The target is a secretion system C-terminal sorting domain-containing protein from the Bacteroidota/Chlorobiota group.

Target sequence: MKSNINGVLTEYKLGQNYPNPFNPSTKINFSLPERLFISLKIFNSLGEEIETLLNEEFEKGSYEYEWNAANLPSGIYFYKLQTDSFTETKKMILLK

Starting nanobody, numbered sequentially along the chain: QVQLQQSGGGLVQAGGSLRLSCAASGRTSSIKYVGWFRQAPGKEREFVGGILSTPILTTYADSVRGRFTISRDDAKATVYLQMNSLKPEDTAVYYCATSSRSKPLQSASEFGIWGQGTQVTVSS

Modelled complex:
């Protein structure tokens, strides 16, 4: 925990998508503290992987991925950012 | 051949906003990634952010995250840098640059075509 102050700091982040609910496009924000191999994947409510959005090496920085889900039915979906040392999953709601 | 024309910029008080434009002409279909850089006097040029065309993926340096937004208008072949909540340390000459490589890039050496630069001055 950092005491100074607020919080600075974790360099890893997976943000909540915006808008949420969305139709059919949303933006997924994430941050990387260093150059890393990452994956960003979409899962349906049954836990099945339905799409890989990113699967490659990225430099340190903050990123915003615009995702278009026009070809998917309304429902609950999950997105997962994964590296060797960091994994986080969040839920999003597609309402067509 | 691609050419880049920048516009926008100027003097603004801290907390204010500016929008920079980077309009491309020529063989614009070769442009896959557009980056924004800035250089303050006596400092090295630093990466600010960039936008990849496919997929649409924007990148921001930590110093500007949450304050700057990059967007594009394909009909005008123009990329914008919207700068909000400006601080005196954002004072610099801002450059746009393009690459035909289809991935996020942050090193200035990866960009072949550069705009002429636009001064942004943020007073306290």
């Amino acid at each position: 925990m950092k005491s100074n102050i607020n919080g600075v700091l974790t360099e890893y982040k997976l943000g909540q998508n915006y808008p949420n609910p969305f139709n059919p496009s949303t933006k997924i924000n994430f941050s990387l503290p260093e150059r890393l191999f990452i994956s960003l994947k979409i899962f349906n409510s049954l836990g099945e992987e339905i799409e890989t959005l990113l699967n490659e090496e990225f430099e340190k920085g903050s990123y915003e991925y615009e995702w278009n889900a026009a070809n998917l039915p309304s429902g609950i979906y999950f997105y997962k950012l994964q590296t060797d040392s960091f994994t986080e999953t969040k839920k999003m709601i597609l309402l067509k | 051949q691609v050419q880049l024309q920048q516009s926008g910029g100027g003097l603004v008080q801290a907390g204010g906003s500016l929008r920079l434009s980077c309009a491309a002409s020529g063989r614009t279909s070769s442009i896959k990634y557009v980056g924004w850089f800035r250089q303050a006097p006596g400092k090295e040029r630093e990466f600010v952010g960039g936008i990849l065309s496919t997929p649409i993926l924007t990148t921001y340096a930590d110093s500007v995250r949450g304050r700057f937004t990059i967007s594009r208008d394909d009909a005008k072949a123009t990329v914008y840098l919207q700068m909000n909540s400006l601080k005196p340390e954002d004072t610099a000459v801002y450059y746009c640059a393009t690459s035909s490589r289809s991935k996020p890039l942050q090193s200035a050496s990866e960009f072949g075509i550069w705009g002429q630069g636009t001064q942004v001055t943020v007073s306290s």

All structures and binding effects described here were predicted by computation, and none is an experimental finding.

## Mutant 1: I56G+K103R+L105A

In the starting design, which served as the template, Ile56 of CDR2 packed against target Glu66 and shared a backbone hydrogen bond with it. Lys103 and Leu105 of CDR3 had no lasting target contact. The calculation strongly disfavored this mutant and gave no reliable binding geometry. Glycine removes the packing side chain and loosens the backbone, a plausible cause, although the CDR3 mutations may have contributed.

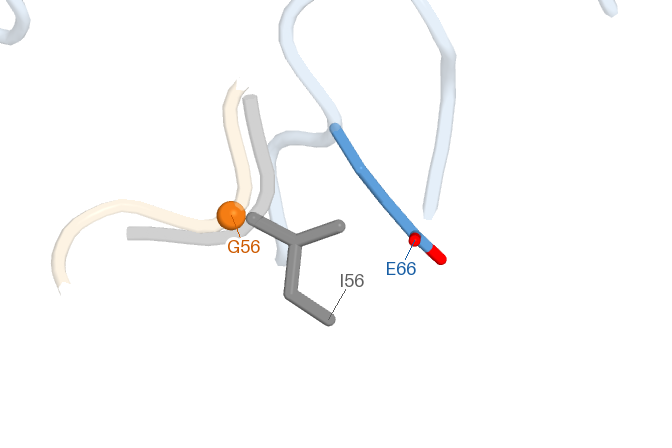
I56G beside target Glu66, with the old side chain in gray, the new residue in orange and the target in blue. In every panel, a dashed line is a polar contact in that particular model; the text goes by what most predictions agree on, which may be fewer bonds.

## Mutant 2: I56V+L57W+P104L+Q106R

Besides Ile56, these mutations replaced binder Leu57, which lay against target Phe58, Tyr63 and Tyr65; Pro104, which touched Phe58 and Tyr63; and Gln106, hydrogen-bonded to the target's Lys60 backbone. The combination was heavily disfavored, and its placement was uncertain. Tryptophan may have been too bulky for the aromatic patch, but its effect could not be separated from the others.

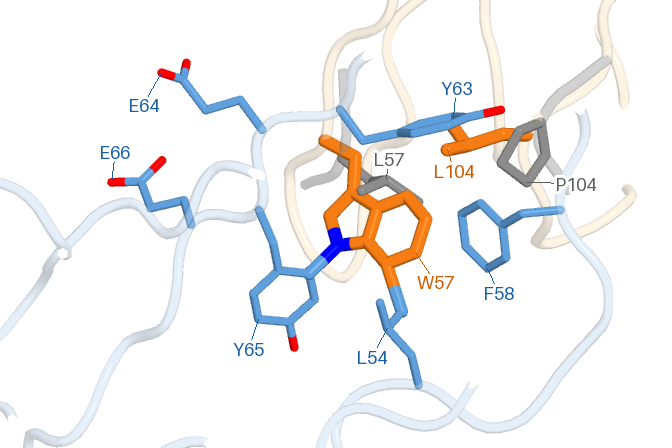
L57W and P104L with nearby target residues, including Phe58, Tyr63 and Tyr65.

## Mutant 3: S30T

Ser30 of CDR1 did not engage the target. The calculation was indifferent to this mutation. Thr30 also stayed clear, so its extra methyl group presumably had nothing to pack against.

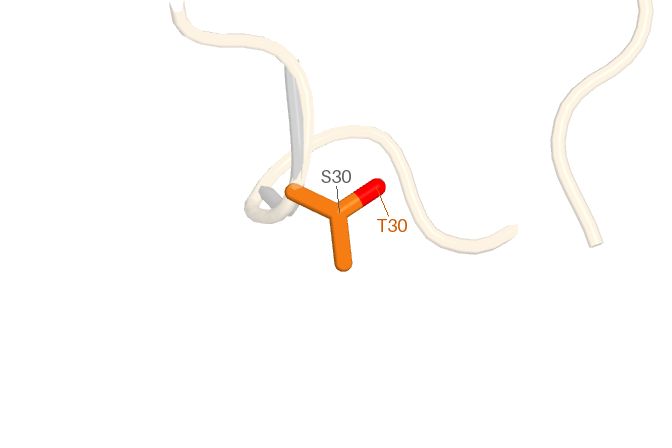
S30T, with the old binder superimposed on the new pose and no target residue near enough to show.

## Mutant 4: T54N

Thr54 lay in CDR2 but made no persistent target contact. The mutant was neither favored nor disfavored. Asn54 found no partner either, consistent with a polar exchange just outside the interface.

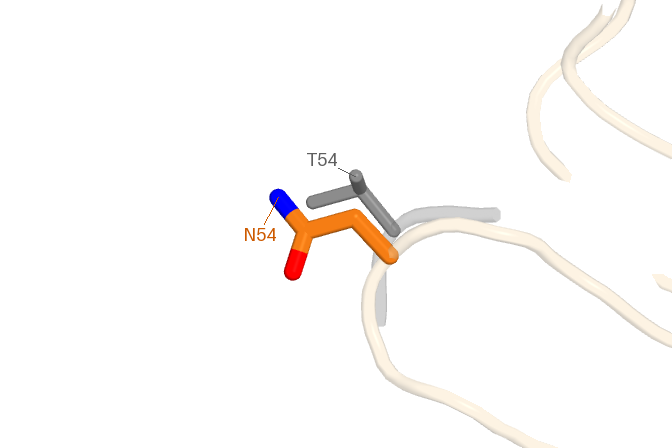
T54N, with no target residue within drawing range.

## Mutant 5: I56G

Here the only mutation was at binder Ile56, the partner of target Glu66. It was disfavored by the calculation, and no dependable complex emerged. Glycine can still form backbone hydrogen bonds, so the likely losses were side-chain packing and conformational restraint. The penalty was smaller than in mutant 1, suggesting that the CDR3 mutations there had added to it.

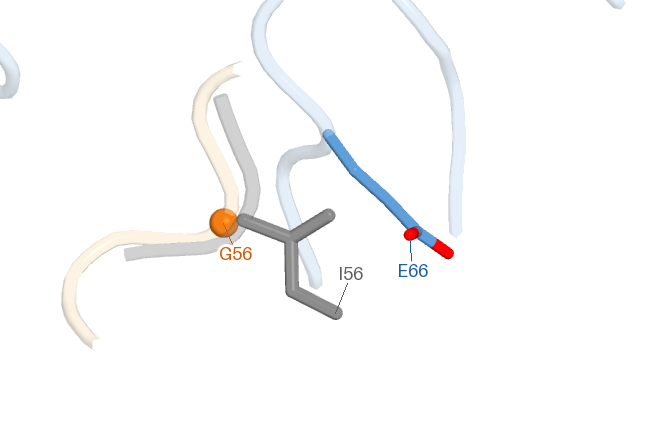
I56G next to target Glu66.

## Mutant 6: P55L+L57E+T58V

Binder Pro55 rested on target Tyr65, Leu57 occupied the aromatic patch, and Thr58 was hydrogen-bonded to target Glu64, backbone to backbone. The calculation weighed heavily against the mutant, leaving its pose unresolved. Burying a carboxylate among aromatic rings on an already acidic surface should be costly, and losing proline may also have relaxed the loop.

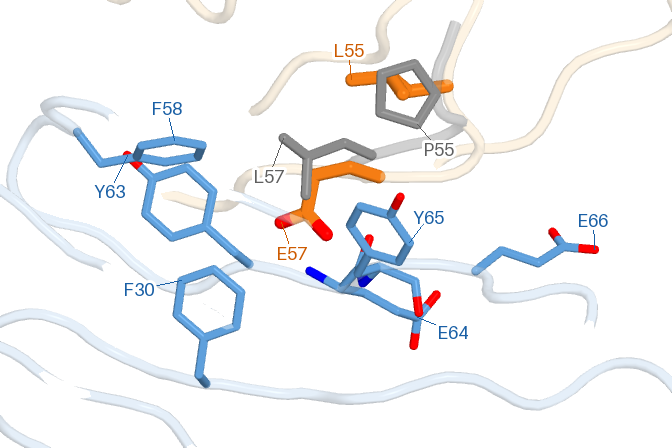
L57E and P55L, overlaid on the earlier pose near target Phe58, Tyr63, Glu64 and Tyr65.

## Mutant 7: P55V+I56M+T58N

These mutations altered the CDR2 residues that met target Tyr65, Glu66 and Glu64, respectively. The mutant was disfavored and could not be placed with confidence. Isoleucine and threonine are β-branched and suit an extended backbone, so their replacement may have weakened the pairing with the target strand, though no mutation was isolated.

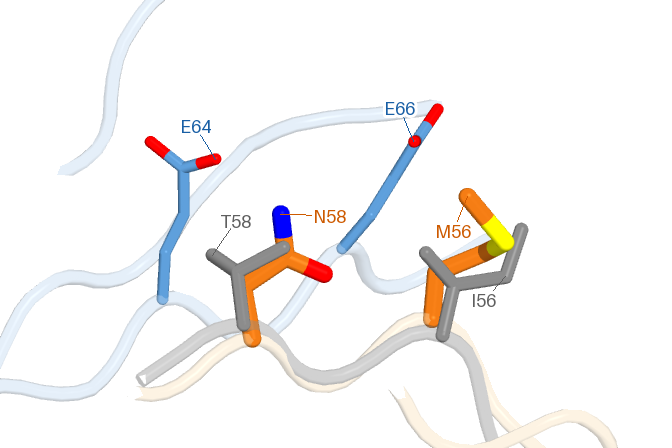
I56M and T58N opposite target Glu64 and Glu66.

## Mutant 8: S100T

Ser100 of CDR3 had no steady partner on the target. Threonine left the calculated outcome essentially unchanged. It made no contact either, as expected of a conservative substitution away from the binding surface.

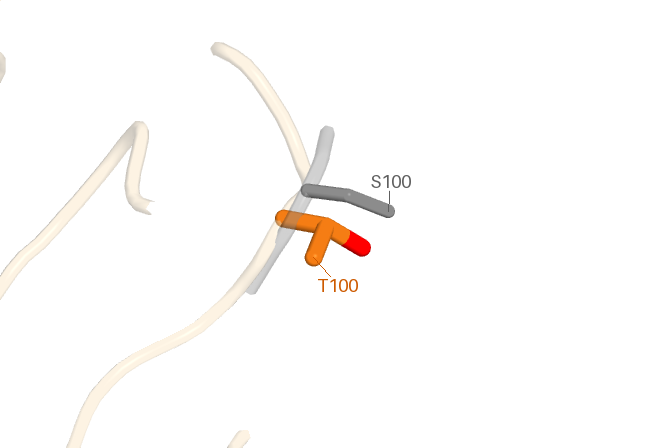
S100T, with no target residue close enough to appear.

## Mutant 9: I56N

Binder Ile56, packed on target Glu66, was exchanged for a polar residue of similar size. The calculation disfavored the exchange. Yet Asn56 kept the backbone bond and the packing, and added a hydrogen bond to Glu66, so the contacts alone did not explain the result. Taken with I56G, it suggested a preference for a strand-forming, nonpolar residue. An exposed hydrogen bond often gains little because water competes for both partners.

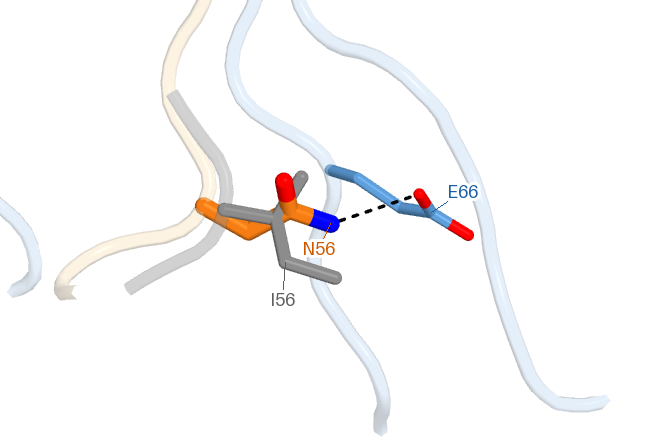
I56N alongside target Glu66.

## Mutant 10: L57K+T58L+T59N+P104L

Binder Leu57, Thr59 and Pro104 all touched target Tyr63, while Thr58 paired with the Glu64 backbone. This set was strongly disfavored by the calculation. No trustworthy pose was obtained, perhaps because the nonpolar cover of Tyr63 was disturbed from several sides and a charge was put in its midst.

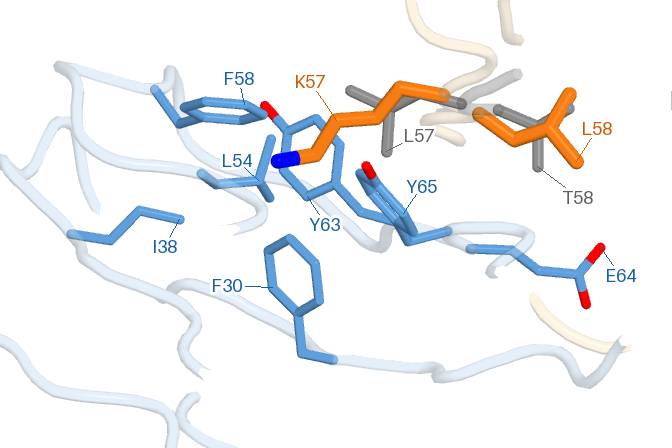
L57K and T58L, superimposed on the earlier pose by target Phe58, Tyr63, Glu64 and Tyr65.

## Mutant 11: I56V+L57Y+Q106R

The replaced binder residues had met target Glu66, the aromatic patch and the Lys60 backbone, respectively. The mutant was sharply disfavored, with no well-defined complex. As in mutant 2, a large ring at binder position 57 may have fitted poorly, but both mutants also carried I56V and Q106R, which could equally have been responsible.

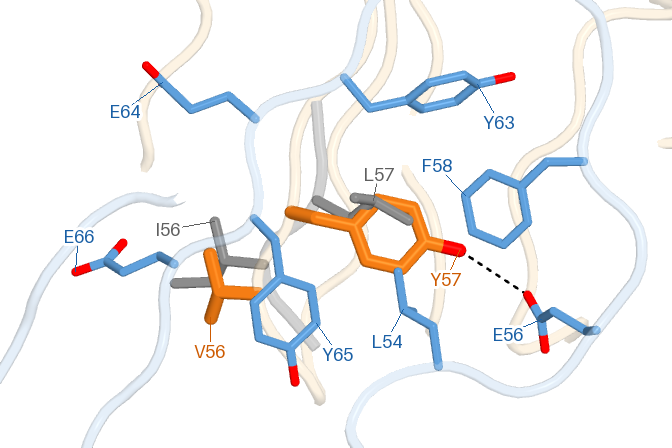
L57Y and I56V near target Phe58, Tyr63, Tyr65 and Glu66.

## Mutant 12: T58S

Binder Thr58 contacted target Glu64 through its backbone. The calculation showed no real preference between threonine and serine. Ser58 preserved the hydrogen bond, suggesting that the methyl group was dispensable.

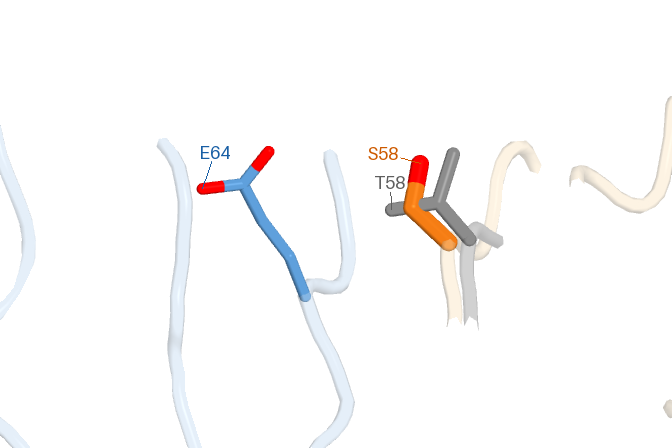
T58S across from target Glu64.

## Mutant 13: P104V+Q106K+S107R

In CDR3, Pro104 lay on target Phe58 and Tyr63, Gln106 bonded to the target's Lys60 backbone, and Ser107 was free of contacts. The calculation favored this mutant, which replaced the starting design as the template.

Val104 packed on Tyr63 alone, Lys106 kept the bond to Lys60, and Arg107 found no stable partner. The target's Ser62 backbone now bonded to binder Thr59 and no longer to Tyr60. The added positive charge may have complemented the glutamate-rich target surface, although no salt bridge appeared and no single mutation could be credited.

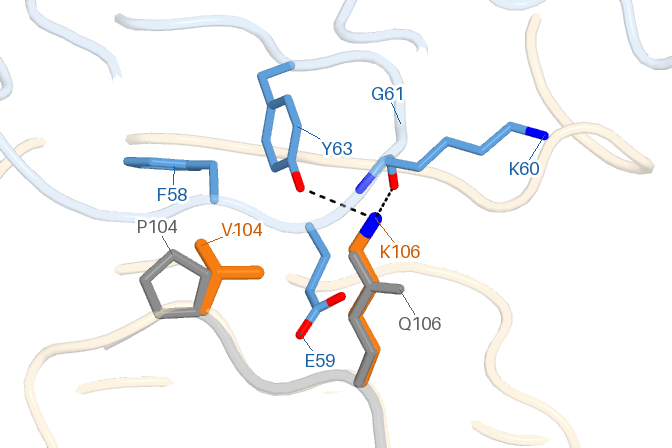
Q106K and P104V with target Phe58, Glu59, Lys60, Gly61 and Tyr63.

## Mutant 14: L57R+T58A+K106E+R107K

In the new template, binder Leu57 sat on the aromatic patch, Thr58 and Lys106 bonded to the backbones of target Glu64 and Lys60, and Arg107 remained unpaired. The mutant was strongly disfavored and lacked a credible pose. Arginine would bring charge into a nonpolar contact, and glutamate cannot donate a side-chain hydrogen bond as lysine can. Either might have accounted for the loss.

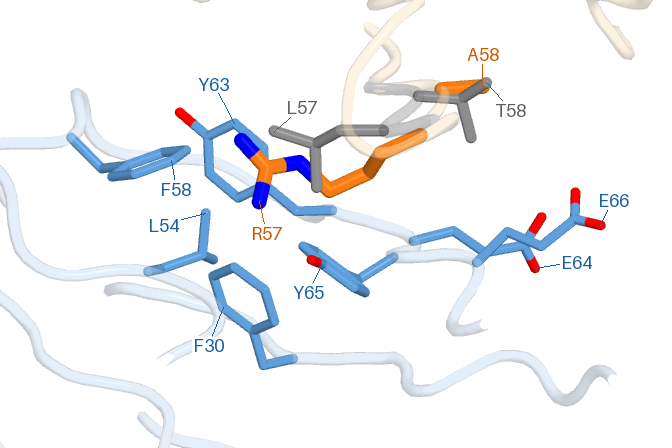
L57R and T58A, laid over the earlier pose near target Phe58, Tyr63, Glu64 and Tyr65.

## Mutant 15: T58D+K103G+R107Y

Of these binder residues, only Thr58 had a steady contact, its backbone bond to target Glu64. The calculation disfavored the mutant by a wide margin and could not settle its position. Aspartate is a poor strand former and could repel Glu64, while the other mutations removed positive charge from CDR3.

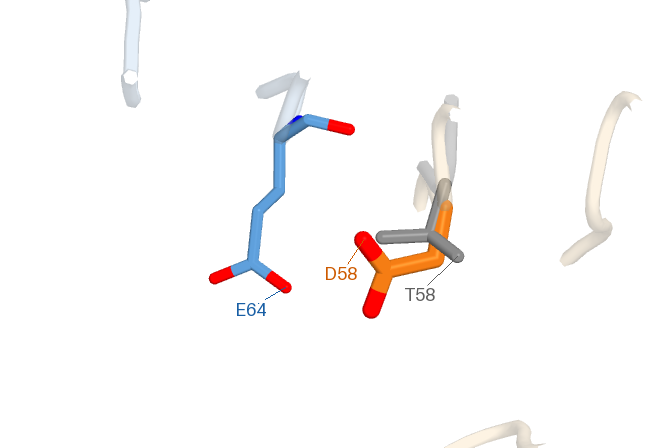
T58D, overlaid on the earlier pose beside target Glu64.

## Mutant 16: I56L+T58D+V104P+K106N

Binder Ile56 and Thr58 paired with target Glu66 and Glu64, Val104 touched Tyr63, and Lys106 reached the Lys60 backbone. This combination was heavily disfavored, and its binding mode was indeterminate. Like mutant 15, it added an acid opposite Glu64 and removed positive charge, which hinted at an electrostatic cause without establishing one.

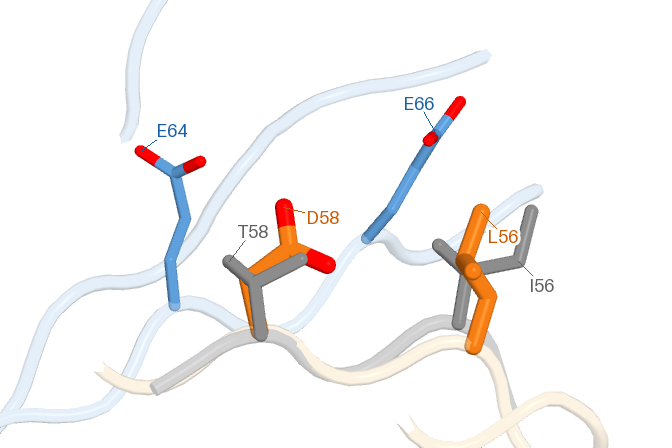
I56L and T58D facing target Glu64 and Glu66.

## Mutant 17: T59N

Binder Thr59 packed on target Tyr63 and hydrogen-bonded to the Ser62 backbone. Asparagine was disfavored by the calculation. Asn59 still touched Tyr63 but lost the hydrogen bond, and binder Tyr60 resumed its backbone pairing with Ser62. That exchange apparently did not compensate for threonine's well-placed hydroxyl group.

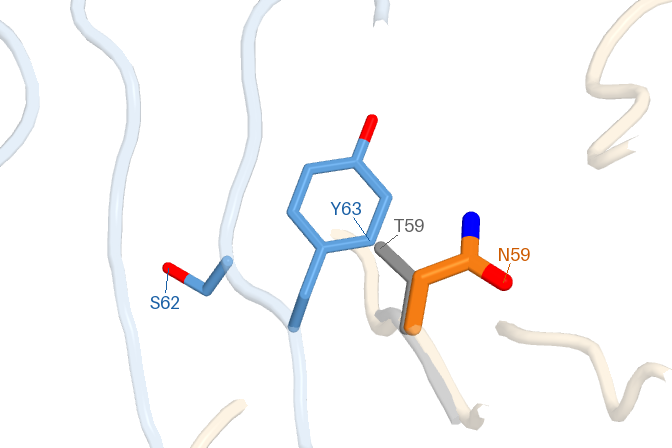
T59N with target Ser62 and Tyr63.

## Mutant 18: L57I

Binder Leu57, lying against target Phe58, Tyr63 and Tyr65, was replaced by its isomer. The calculation strongly favored the mutation, and the mutant became the template.

Ile57 touched the same rings, and binder Lys103 gained a hydrogen bond to the backbone of target Glu57. Moving the branch to the β-carbon preserves size and hydrophobicity while favoring an extended backbone. It may thus have steadied CDR2 against the target strand or improved the fit among the rings, though the contacts changed little for so large an effect.

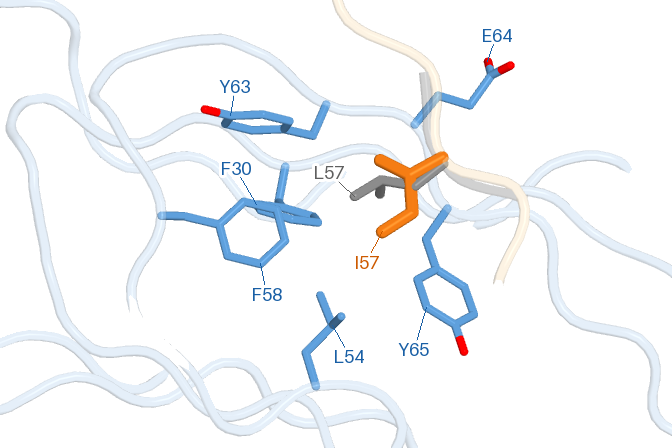
L57I amid target residues including Phe58, Tyr63 and Tyr65.

## Mutant 19: Y33A+S53L+T54N+E110D

None of these binder residues, Tyr33 in CDR1, Ser53 and Thr54 in CDR2, or Glu110 in CDR3, held a lasting target contact. The mutant was favored by the calculation and was carried forward.

The new residues likewise stayed off the target. Binder Ile57 lost its contact with target Phe58, while Val104 settled against Tyr63. The benefit was probably indirect, perhaps through loop positioning, and the contacts did not explain it. T54N alone had been neutral in an earlier template.

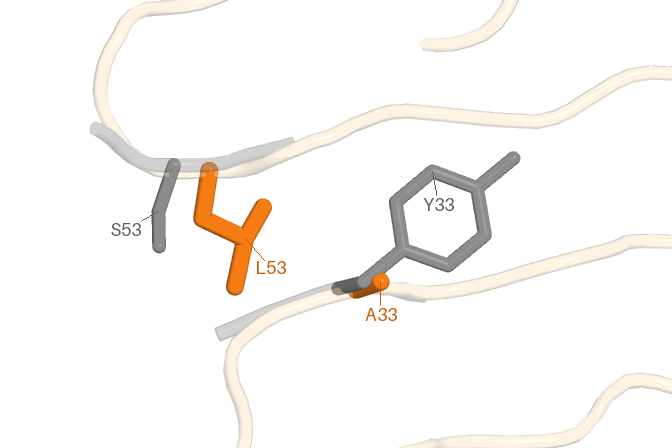
Y33A and S53L, with no target residue near enough to be drawn.

## What the predictions favor

Mutant 19 was the best design overall, strongly favored over the start and modelled with a confident interface. It carried Y33A+S53L+T54N+L57I+P104V+Q106K+S107R+E110D.

Final sequence: QVQLQQSGGGLVQAGGSLRLSCAASGRTSSIKAVGWFRQAPGKEREFVGGILLNPIITTYADSVRGRFTISRDDAKATVYLQMNSLKPEDTAVYYCATSSRSKVLKRASDFGIWGQGTQVTVSS

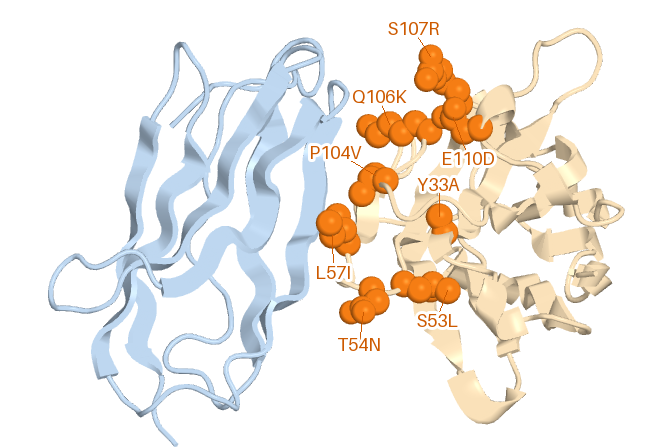
The final complex, with the target in pale blue, the binder in pale orange and side chains differing from the start as orange spheres.

The predictions favored a binder that laid CDR2 along the target strand from Ser62 to Glu66 and covered the adjoining aromatic rings. Binder Ile56 and Thr58 supplied backbone bonds to Glu66 and Glu64. Isoleucine was preferred to glycine or asparagine at position 56, whereas either threonine or serine served at 58. Binder Pro55 rested on Tyr65, and position 57 did best with isoleucine, nonpolar and β-branched, against Tyr63 and Tyr65. Threonine at 59 combined packing on Tyr63 with a bond to the Ser62 backbone.

From CDR3, a compact nonpolar residue, Val104, covered target Phe58 and Tyr63, while a long hydrogen-bond donor, Lys106, reached the Lys60 backbone and both packed on and bonded to Tyr63. Framework Arg65 lay against target Ser62. Binder Arg107 ended near the like charge of target Arg35, so further positive charge there should not be assumed to help.

The clearest things to avoid were glycine or asparagine at binder position 56 and asparagine at 59. Charged or large aromatic residues at 57 and aspartate at 58 also appeared only in strongly disfavored mutants, though always alongside other mutations. Every mutant that changed several of positions 55 to 59 at once was disfavored, whereas the largest predicted gain came from one subtle change of shape within that segment.